The starting design is a helical minibinder of 73 residues. It rests its second and fourth helices against a surface made mostly of loops on its target, a YbhB/YbcL family Raf kinase inhibitor-like protein from an Alphaproteobacteria bacterium.

Target sequence: MRALILGAALAAAATPALAEFKLSSTNVKSGSPMAMAQVLGSCNGQNVSPALTWSGEPAGTQSFALTMVDTDAQNGRGWWHWSVFNIPASVHALAAGAGSEGSKDLPAGAIQGRTDFGFSHYGGPCPPASDHAHHYEITIYALKVQSLPLGETASGAQVGRSLGANTLATAKIVGRYGRSK

Starting design: MEEEELRAILLGAKNADEFIKKLSKAMKYLKREREENGASLEELKEAKEEVKKFLSPERQISLEYFFHNKFGE

Co-folded model of the target and the binder:
Amino acid sequence: MRALILGAALAAAATPALAEFKLSSTNVKSGSPMAMAQVLGSCNGQNVSPALTWSGEPAGTQSFALTMVDTDAQNGRGWWHWSVFNIPASVHALAAGAGSEGSKDLPAGAIQGRTDFGFSHYGGPCPPASDHAHHYEITIYALKVQSLPLGETASGAQVGRSLGANTLATAKIVGRYGRSK
Amino acid sequence: MEEEELRAILLGAKNADEFIKKLSKAMKYLKREREENGASLEELKEAKEEVKKFLSPERQISLEYFFHNKFGE
């Protein structure tokens, strides 16, 4: 007499795919032209900072920072159009216009650094008139600290150094903008 | 003279937001002088260099950025 073979149904537990750290925008599709809404007011735009959302940051993330840099400016030295840091780890979006002058829509505790324009809010694209659009890298940084030791007068270089010391992961989208001659 | 007009446009800004607006106006003025009134690029550069002497280092950087974006180099 042989015992009944117990058929074990092997429940394949689906292993959840680890979420990739991702940045997206309803205003800026990566690789596509940026709209006049995002363009600097002095260049006939509306200077509305893009709406942004992110997800999939690594464990241990204590805060976020966000930057926008024109990587083609000054022969590749770049131009800092926007920085936001000390974004709480519980925050995963910025509303459209949150970084614009006079906005009250920044997350509590978030600070905007000084752009290369000299003001401490979003400054939209304003590249030279040319045959070639400039690339505006929008980057979200997942940080291993709750805050950077910086204030609203921090330059792009100061923000960049502090990010370099504290970053766990990044994600980016790239907007383009060019002006007719 | 372009230097005198640039000073009239660019000096007295109370903050960086006002200064950036004045820079846009100043670049349009210089472009008109070059295109309509015969000013050379060298004359525009000289006017720019003279006005820079009255500006903070940060404002000098912004003037160079806008000038480069308008006229090349």

Every structure and every change in binding described here is computed, and none has been checked by measurement.

From binder helix 2, Ala16, Asp17 and Ile20 gather around target Phe119, while Ser24 meets target Ser42. From helix 4, Ile61, Tyr65 and Phe66 cover a hydrophobic patch formed by target Leu40, Trp79 and Phe117, flanked by the binder's polar Glu58, Asn69 and Lys70. Each round makes one or two replacements in the working design, meaning the best binder so far, and is judged against it.

## Round 1: Ala16→Ser/Ser62→Ala

Binder Ala16 lies against target Gly118 and Phe119, while Ser62 only grazes target Trp79, Asp116 and Phe117. Is the Ala16→Ser/Ser62→Ala variant a weaker or stronger partner for the target?

Prediction: Much weaker, it appears. No reliable bound structure emerges. A hydroxyl at position 16 may be poorly accommodated against the target's backbone and aromatic ring, but this round cannot separate the two replacements.

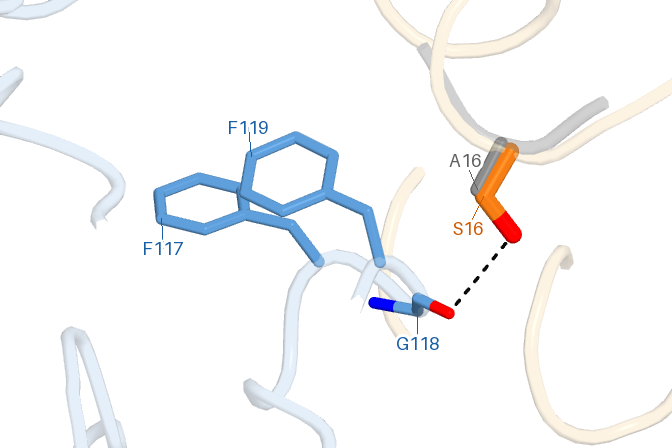
Ala16→Ser beside target Phe117, Gly118 and Phe119, with the old side chain gray, the new one orange and the target's residues blue. These views use one predicted model apiece and draw its polar contacts as dashes; some don't hold up in repeat predictions, and the text doesn't count them.

## Round 2: Ile20→Phe/Glu58→Arg

Binder Ile20 nestles against target Phe117 and Phe119, and its backbone hydrogen-bonds to target Ser42. Binder Glu58 forms a salt bridge with target Arg114. Would Ile20→Phe/Glu58→Arg compromise the binder's hold?

Prediction: Yes, probably severely. The binder can no longer be placed with confidence. Arginine would face another positive charge, and phenylalanine might crowd the target's rings, so either could be responsible.

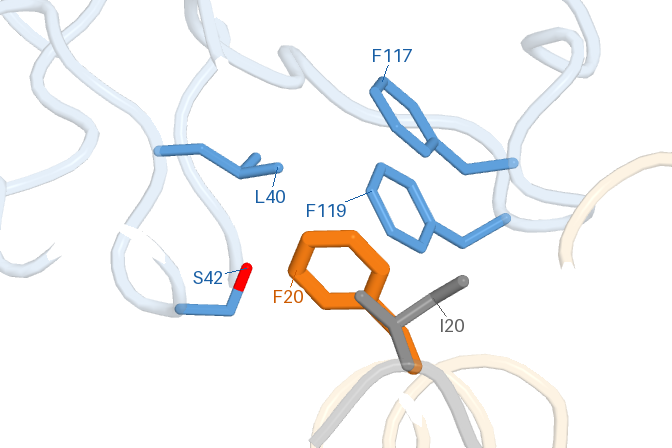
Ile20→Phe with target Leu40, Ser42, Phe117 and Phe119.

## Round 3: Asn69→Glu

Binder Asn69 hydrogen-bonds to the backbone of target Cys126 and leans on Pro127 and Pro128. Is it true that the Asn69→Glu variant binds more poorly than the working design?

Prediction: Yes, it is expected to bind far more poorly, with no trustworthy placement. Asparagine can both donate and accept hydrogen bonds, whereas the longer, charged glutamate only accepts them, which may suit this stretch of backbone badly.

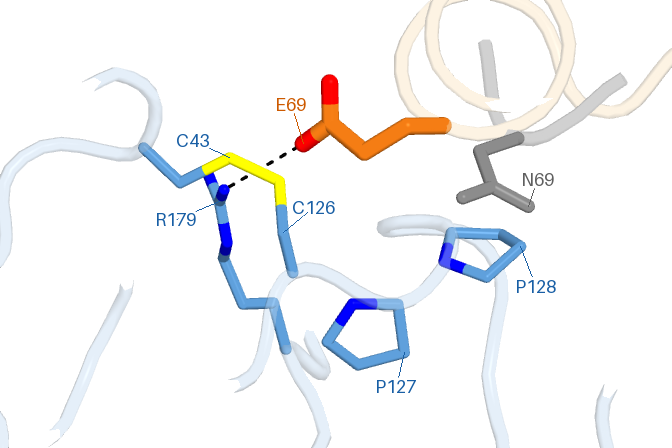
Asn69→Glu near target Cys126, Pro127, Pro128 and Arg179.

## Round 4: Asp17→Asn/Glu58→Asp

Binder Asp17 touches target Glu101, Phe119 and His121, hydrogen-bonding to the histidine while sharing the glutamate's negative charge. Binder Glu58 pairs with target Arg114. Briefly, what does Asp17→Asn/Glu58→Asp do to binding?

Prediction: It greatly impairs modelled binding and leaves the contacts uncertain. Both replacements look conservative, yet aspartate may be too short to reach the arginine, and asparagine may partner the histidine less well.

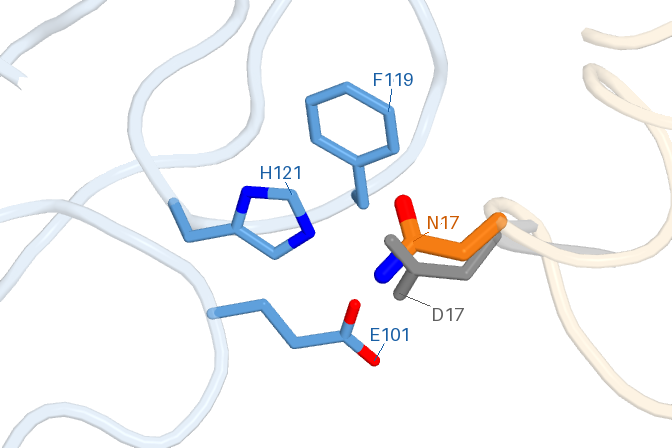
Asp17→Asn, laid onto the earlier design's pose, with target Glu101, Phe119 and His121.

## Round 5: Asp17→Tyr

Here binder Asp17, the neighbor of target Glu101, Phe119 and His121, changes alone. Does Asp17→Tyr make a weaker or stronger partner?

Prediction: Far weaker, it seems, and without a convincing bound arrangement. Tyrosine removes the like charge, but its large ring probably does not fit where aspartate makes its hydrogen bond.

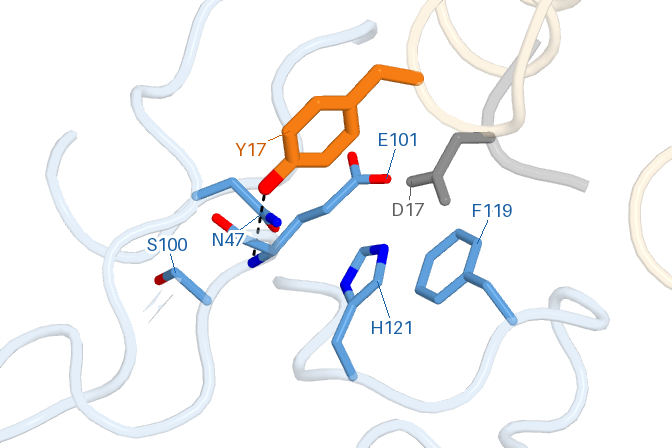
Asp17→Tyr among target Asn47, Ser100, Glu101, Phe119 and His121.

## Round 6: Asn69→Trp

Binder Asn69 sits along target Cys126, Pro127 and Pro128. Would Asn69→Trp loosen the binder's grip?

Prediction: Yes, most likely by a wide margin. Aromatic rings often stack well on proline, but no dependable complex results here. Taken with the glutamate result, this suggests that the site prefers a compact amide able to bond to the backbone.

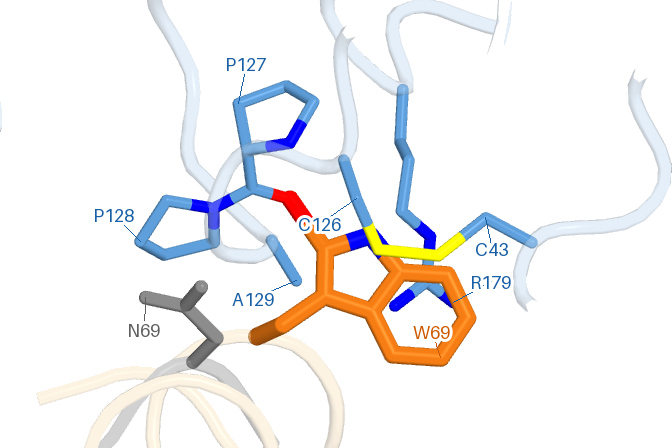
Asn69→Trp alongside target Cys126, Pro127, Pro128 and Ala129.

## Round 7: Ala16→Ser/Ile20→Ala

Together, binder Ala16 and Ile20 cover target Phe117, Gly118 and Phe119. Suppose a colleague expects Ala16→Ser/Ile20→Ala to bind more poorly: would you agree?

Prediction: Yes, computed binding is much poorer, and the binder's position is unresolved. One replacement adds polarity and the other removes hydrophobic bulk, so both could spoil the cover over the target's rings.

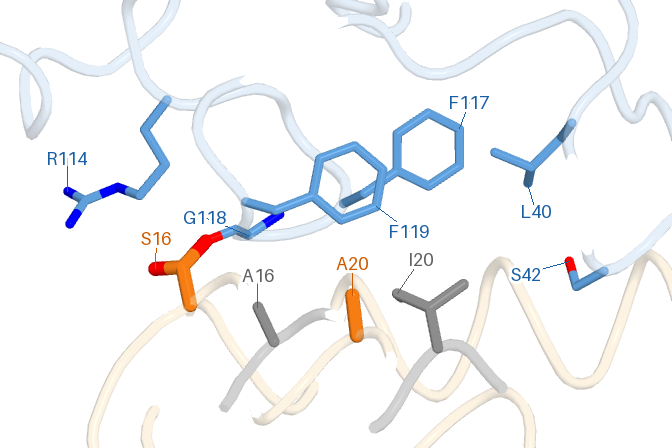
Ala16→Ser/Ile20→Ala facing target Ser42, Phe117, Gly118 and Phe119.

## Round 8: Ile20→Thr

Binder Ile20 presses a branched hydrocarbon against target Phe117 and Phe119. In short, how does Ile20→Thr affect binding?

Prediction: It impairs it, and the modelled contacts are too uncertain to read. Threonine keeps the branching but is smaller and more polar, probably a poorer match for two phenylalanines. The starting design remains the working design.

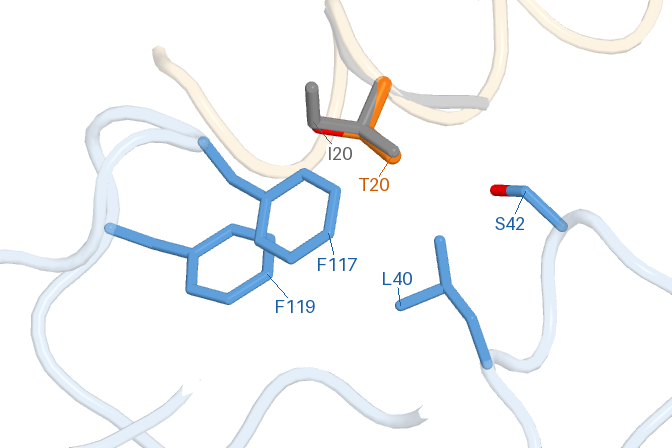
Ile20→Thr with target Leu40, Ser42, Phe117 and Phe119.

## Round 9: Lys70→Glu

Binder Lys70 lies close to target Arg179, which is also positively charged. Is the Lys70→Glu variant a weaker or stronger partner?

Prediction: Much stronger, it appears. Glu70 forms a salt bridge with Arg179, and binder Asn69 gains a backbone-to-backbone hydrogen bond with target Ala129. Turning repulsion into attraction plausibly lets this end of the helix settle against the target. The working design takes on Glu70.

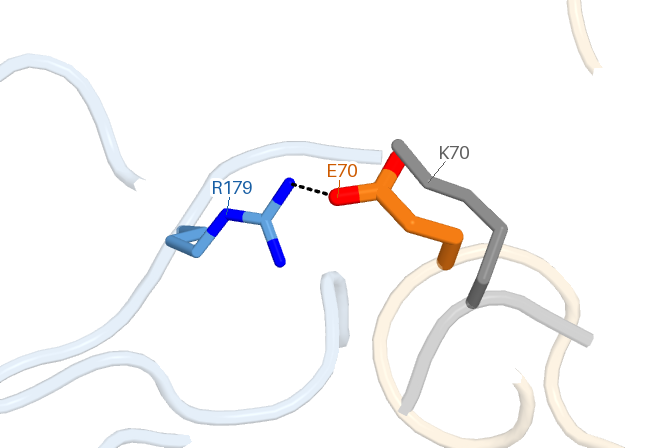
Lys70→Glu opposite target Arg179.

## Round 10: Arg34→Lys/Ile61→Lys

Binder Arg34 has no lasting contact with the target, and Ile61 rests on target Trp79. Would Arg34→Lys/Ile61→Lys compromise the hold?

Prediction: Unlikely; the hold would probably tighten. Lys61 still lies on Trp79, and it also touches target Asp116 and forms a salt bridge with it. Lysine suits such a site because its hydrocarbon stem can cover a ring while its tip meets an acid. Lys34 finds no steady partner, making position 61 the likelier cause, though it is not tested alone. Both replacements are carried forward.

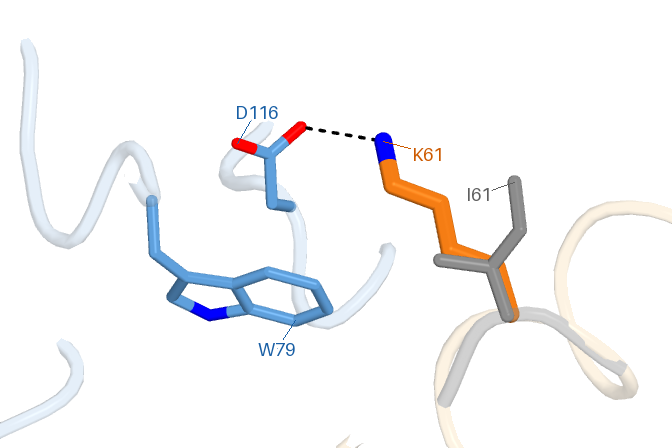
Ile61→Lys with target Trp79 and Asp116.

## Round 11: Glu58→His

In the working design, Glu58 bridges to target Arg114 and touches Gly118. Is it fair to expect poorer binding from Glu58→His?

Prediction: Yes, modelled binding is poorer. His58 stays against Gly118 and hydrogen-bonds to its backbone, but the salt bridge is gone. A mostly neutral ring apparently cannot make up for the lost charge pair.

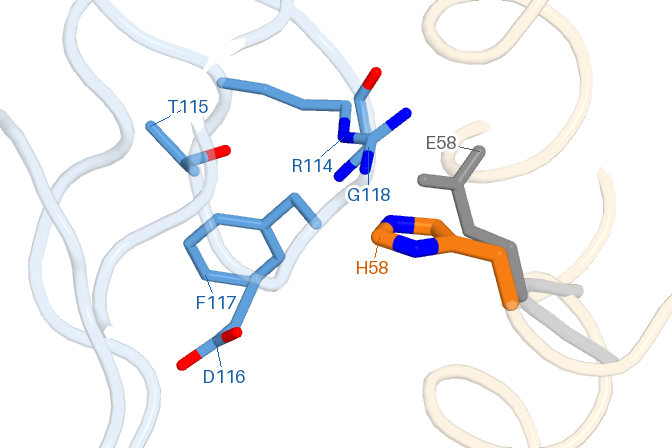
Glu58→His beside the target stretch from Arg114 to Gly118.

## Round 12: Ser24→Thr/Ser62→Ala

Binder Ser24 touches target Ser42 and hydrogen-bonds to its backbone, while binder Ser62 skims target Trp79, Asp116 and Phe117. Briefly, what does Ser24→Thr/Ser62→Ala mean for binding?

Prediction: It is expected to improve it. Thr24 lies against Ser42 and hydrogen-bonds to it, and Ala62 just brushes Trp79. Threonine's extra methyl may refine the fit, or alanine may steady the helix. Both join the working design. Since Ala62 is tolerated here, suspicion for round 1 leans toward Ser16, although the surrounding design differs.

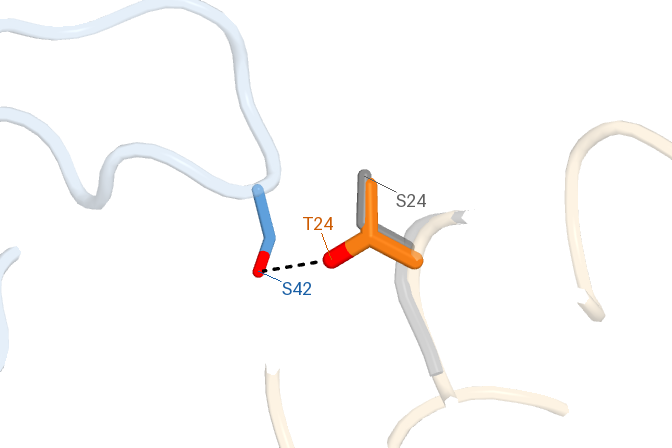
Ser24→Thr next to target Ser42.

## Round 13: Arg32→Glu/Arg59→Ser

Neither Arg32 nor Arg59 of the binder touches the target consistently. Does Arg32→Glu/Arg59→Ser give a weaker or stronger partner?

Prediction: Weaker, it appears. The new residues make no steady contact either. Elsewhere, binder Tyr65 gains a hydrogen bond to the backbone of target Cys126, and binder Phe66 loses a contact it has by now acquired with target Ser42. These shifts do not clearly explain the result, and the pair is left behind.

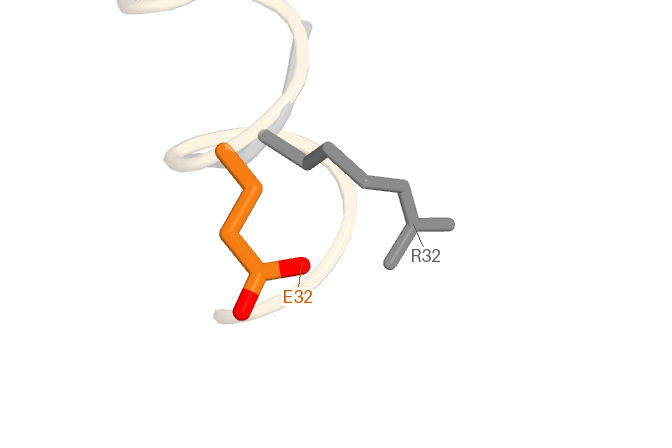
Arg32→Glu, with no target residue near enough to draw.

## Round 14: Asp17→Ser/His68→Phe

Binder Asp17 still contacts target Glu101, Phe119 and His121, while His68 scarcely reaches target Pro128. Would Asp17→Ser/His68→Phe weaken the hold?

Prediction: Unlikely; it probably stays about the same. Ser17 keeps the hydrogen bond to His121 but gives up aspartate's packing. Phe68 settles on Pro128, and binder Lys21 gains a salt bridge with target Glu101. Gains and losses may cancel, and the working design is unchanged.

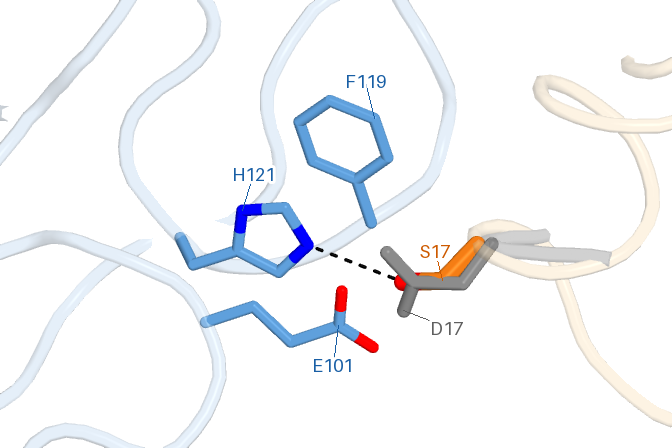
Asp17→Ser with target Glu101, Phe119 and His121.

## Round 15: Asp17→Ser/Glu58→His

Binder Asp17 bonds to target His121 beside Glu101, and binder Glu58 pairs with target Arg114. Would a colleague be justified in expecting Asp17→Ser/Glu58→His to bind more poorly?

Prediction: Yes, computed binding falls. Ser17 hydrogen-bonds to Glu101 and His121, while His58 touches Arg114 and hydrogen-bonds to it. In light of round 11, the missing salt bridge is the likely cause. Neither replacement is kept.

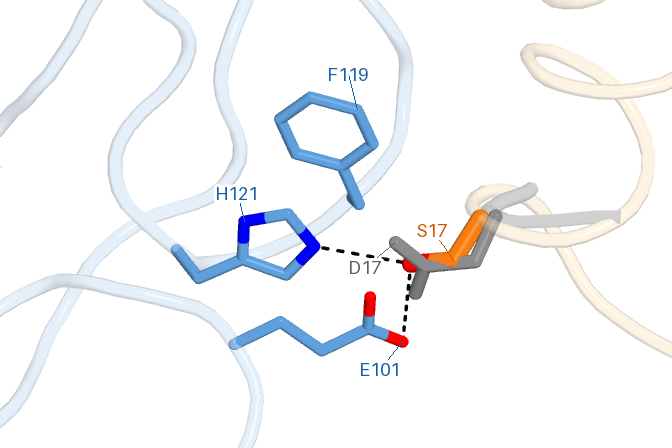
Asp17→Ser near target Glu101, Phe119 and His121.

## Round 16: Asp17→Ser

This time only binder Asp17 changes, in its place against target Glu101, Phe119 and His121. What does Asp17→Ser do to binding?

Prediction: No appreciable effect is expected. Ser17 hydrogen-bonds to Glu101 and His121, and binder Lys21 again bridges to Glu101. Relief from repulsion may be offset by lost packing, so the working design retains aspartate. The similar outcome in round 14 implies that Phe68 adds little.

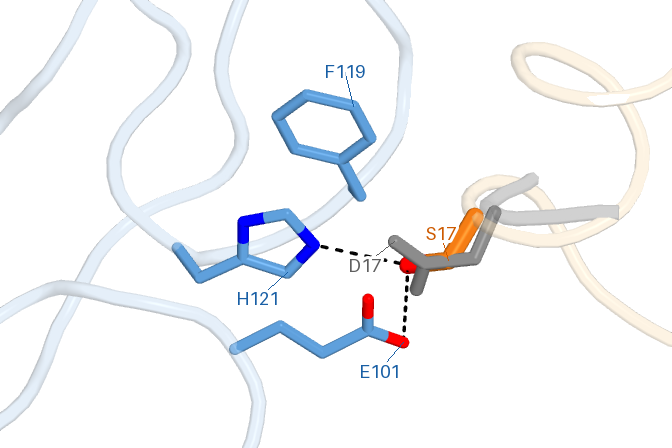
Asp17→Ser beside target Glu101, Phe119 and His121.

## Round 17: Asp17→His/Phe66→His

Binder Asp17 adjoins target Glu101, Phe119 and His121, and binder Phe66 lies on target Ser42 and Phe117. Is the Asp17→His/Phe66→His variant a weaker or stronger partner?

Prediction: Much weaker, it appears, with no credible bound structure. A ring at position 17 may crowd the site, as suspected for tyrosine, and a polar ring at 66 may pack less well on Phe117. Their shares cannot be separated, and both are discarded.

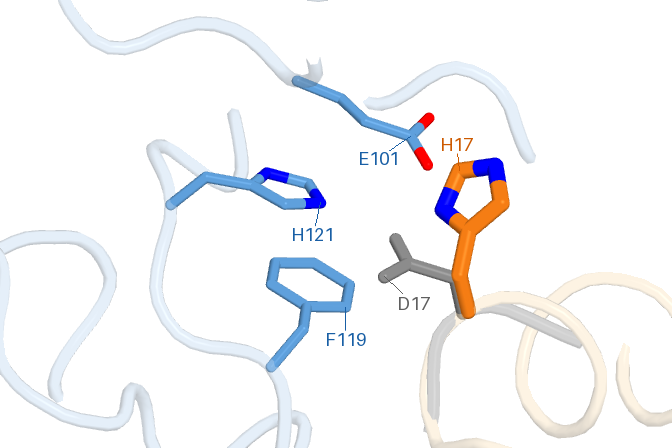
Asp17→His with target Glu101, Phe119 and His121.

## The final design

The best design overall comes from round 12 and carries Ser24→Thr/Arg34→Lys/Ile61→Lys/Ser62→Ala/Lys70→Glu. It is predicted to bind far better than the starting design, and its interface is modelled with confidence.

Final sequence: MEEEELRAILLGAKNADEFIKKLTKAMKYLKREKEENGASLEELKEAKEEVKKFLSPERQKALEYFFHNEFGE

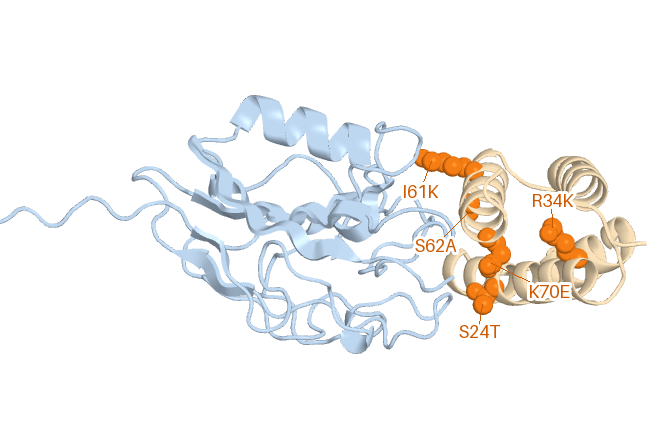
The whole final complex, with the target pale blue, the binder pale orange and the side chains that differ from the start as orange spheres.

## What this target wants

The predictions favor a hydrophobic center bordered by complementary charges. At the center, small Ala16 and branched, nonpolar Ile20 on the binder cover the target's Phe117 to Phe119 loop. The binder's aromatic Tyr65 and Phe66 extend that cover across target Trp79 and Phe117, though Tyr65 is never varied, and Ala16 and Phe66 change only alongside other replacements.

At the border, the clearest predicted gain comes from glutamate at binder position 70, facing target Arg179. Glutamate is also preferred at 58, facing target Arg114. Lysine at 61, spanning target Trp79 and Asp116, and threonine at 24, against target Ser42, are each supported as part of a pair. Compact polar side chains suit two further sites: asparagine at 69 for the backbone of target Cys126, and aspartate or serine at 17 for target His121.

The predictions argue against bulky rings at binder positions 17 and 69, glutamate at 69, a smaller polar residue at 20, a positive charge at 70, and trading the salt bridge at 58 for a hydrogen bond.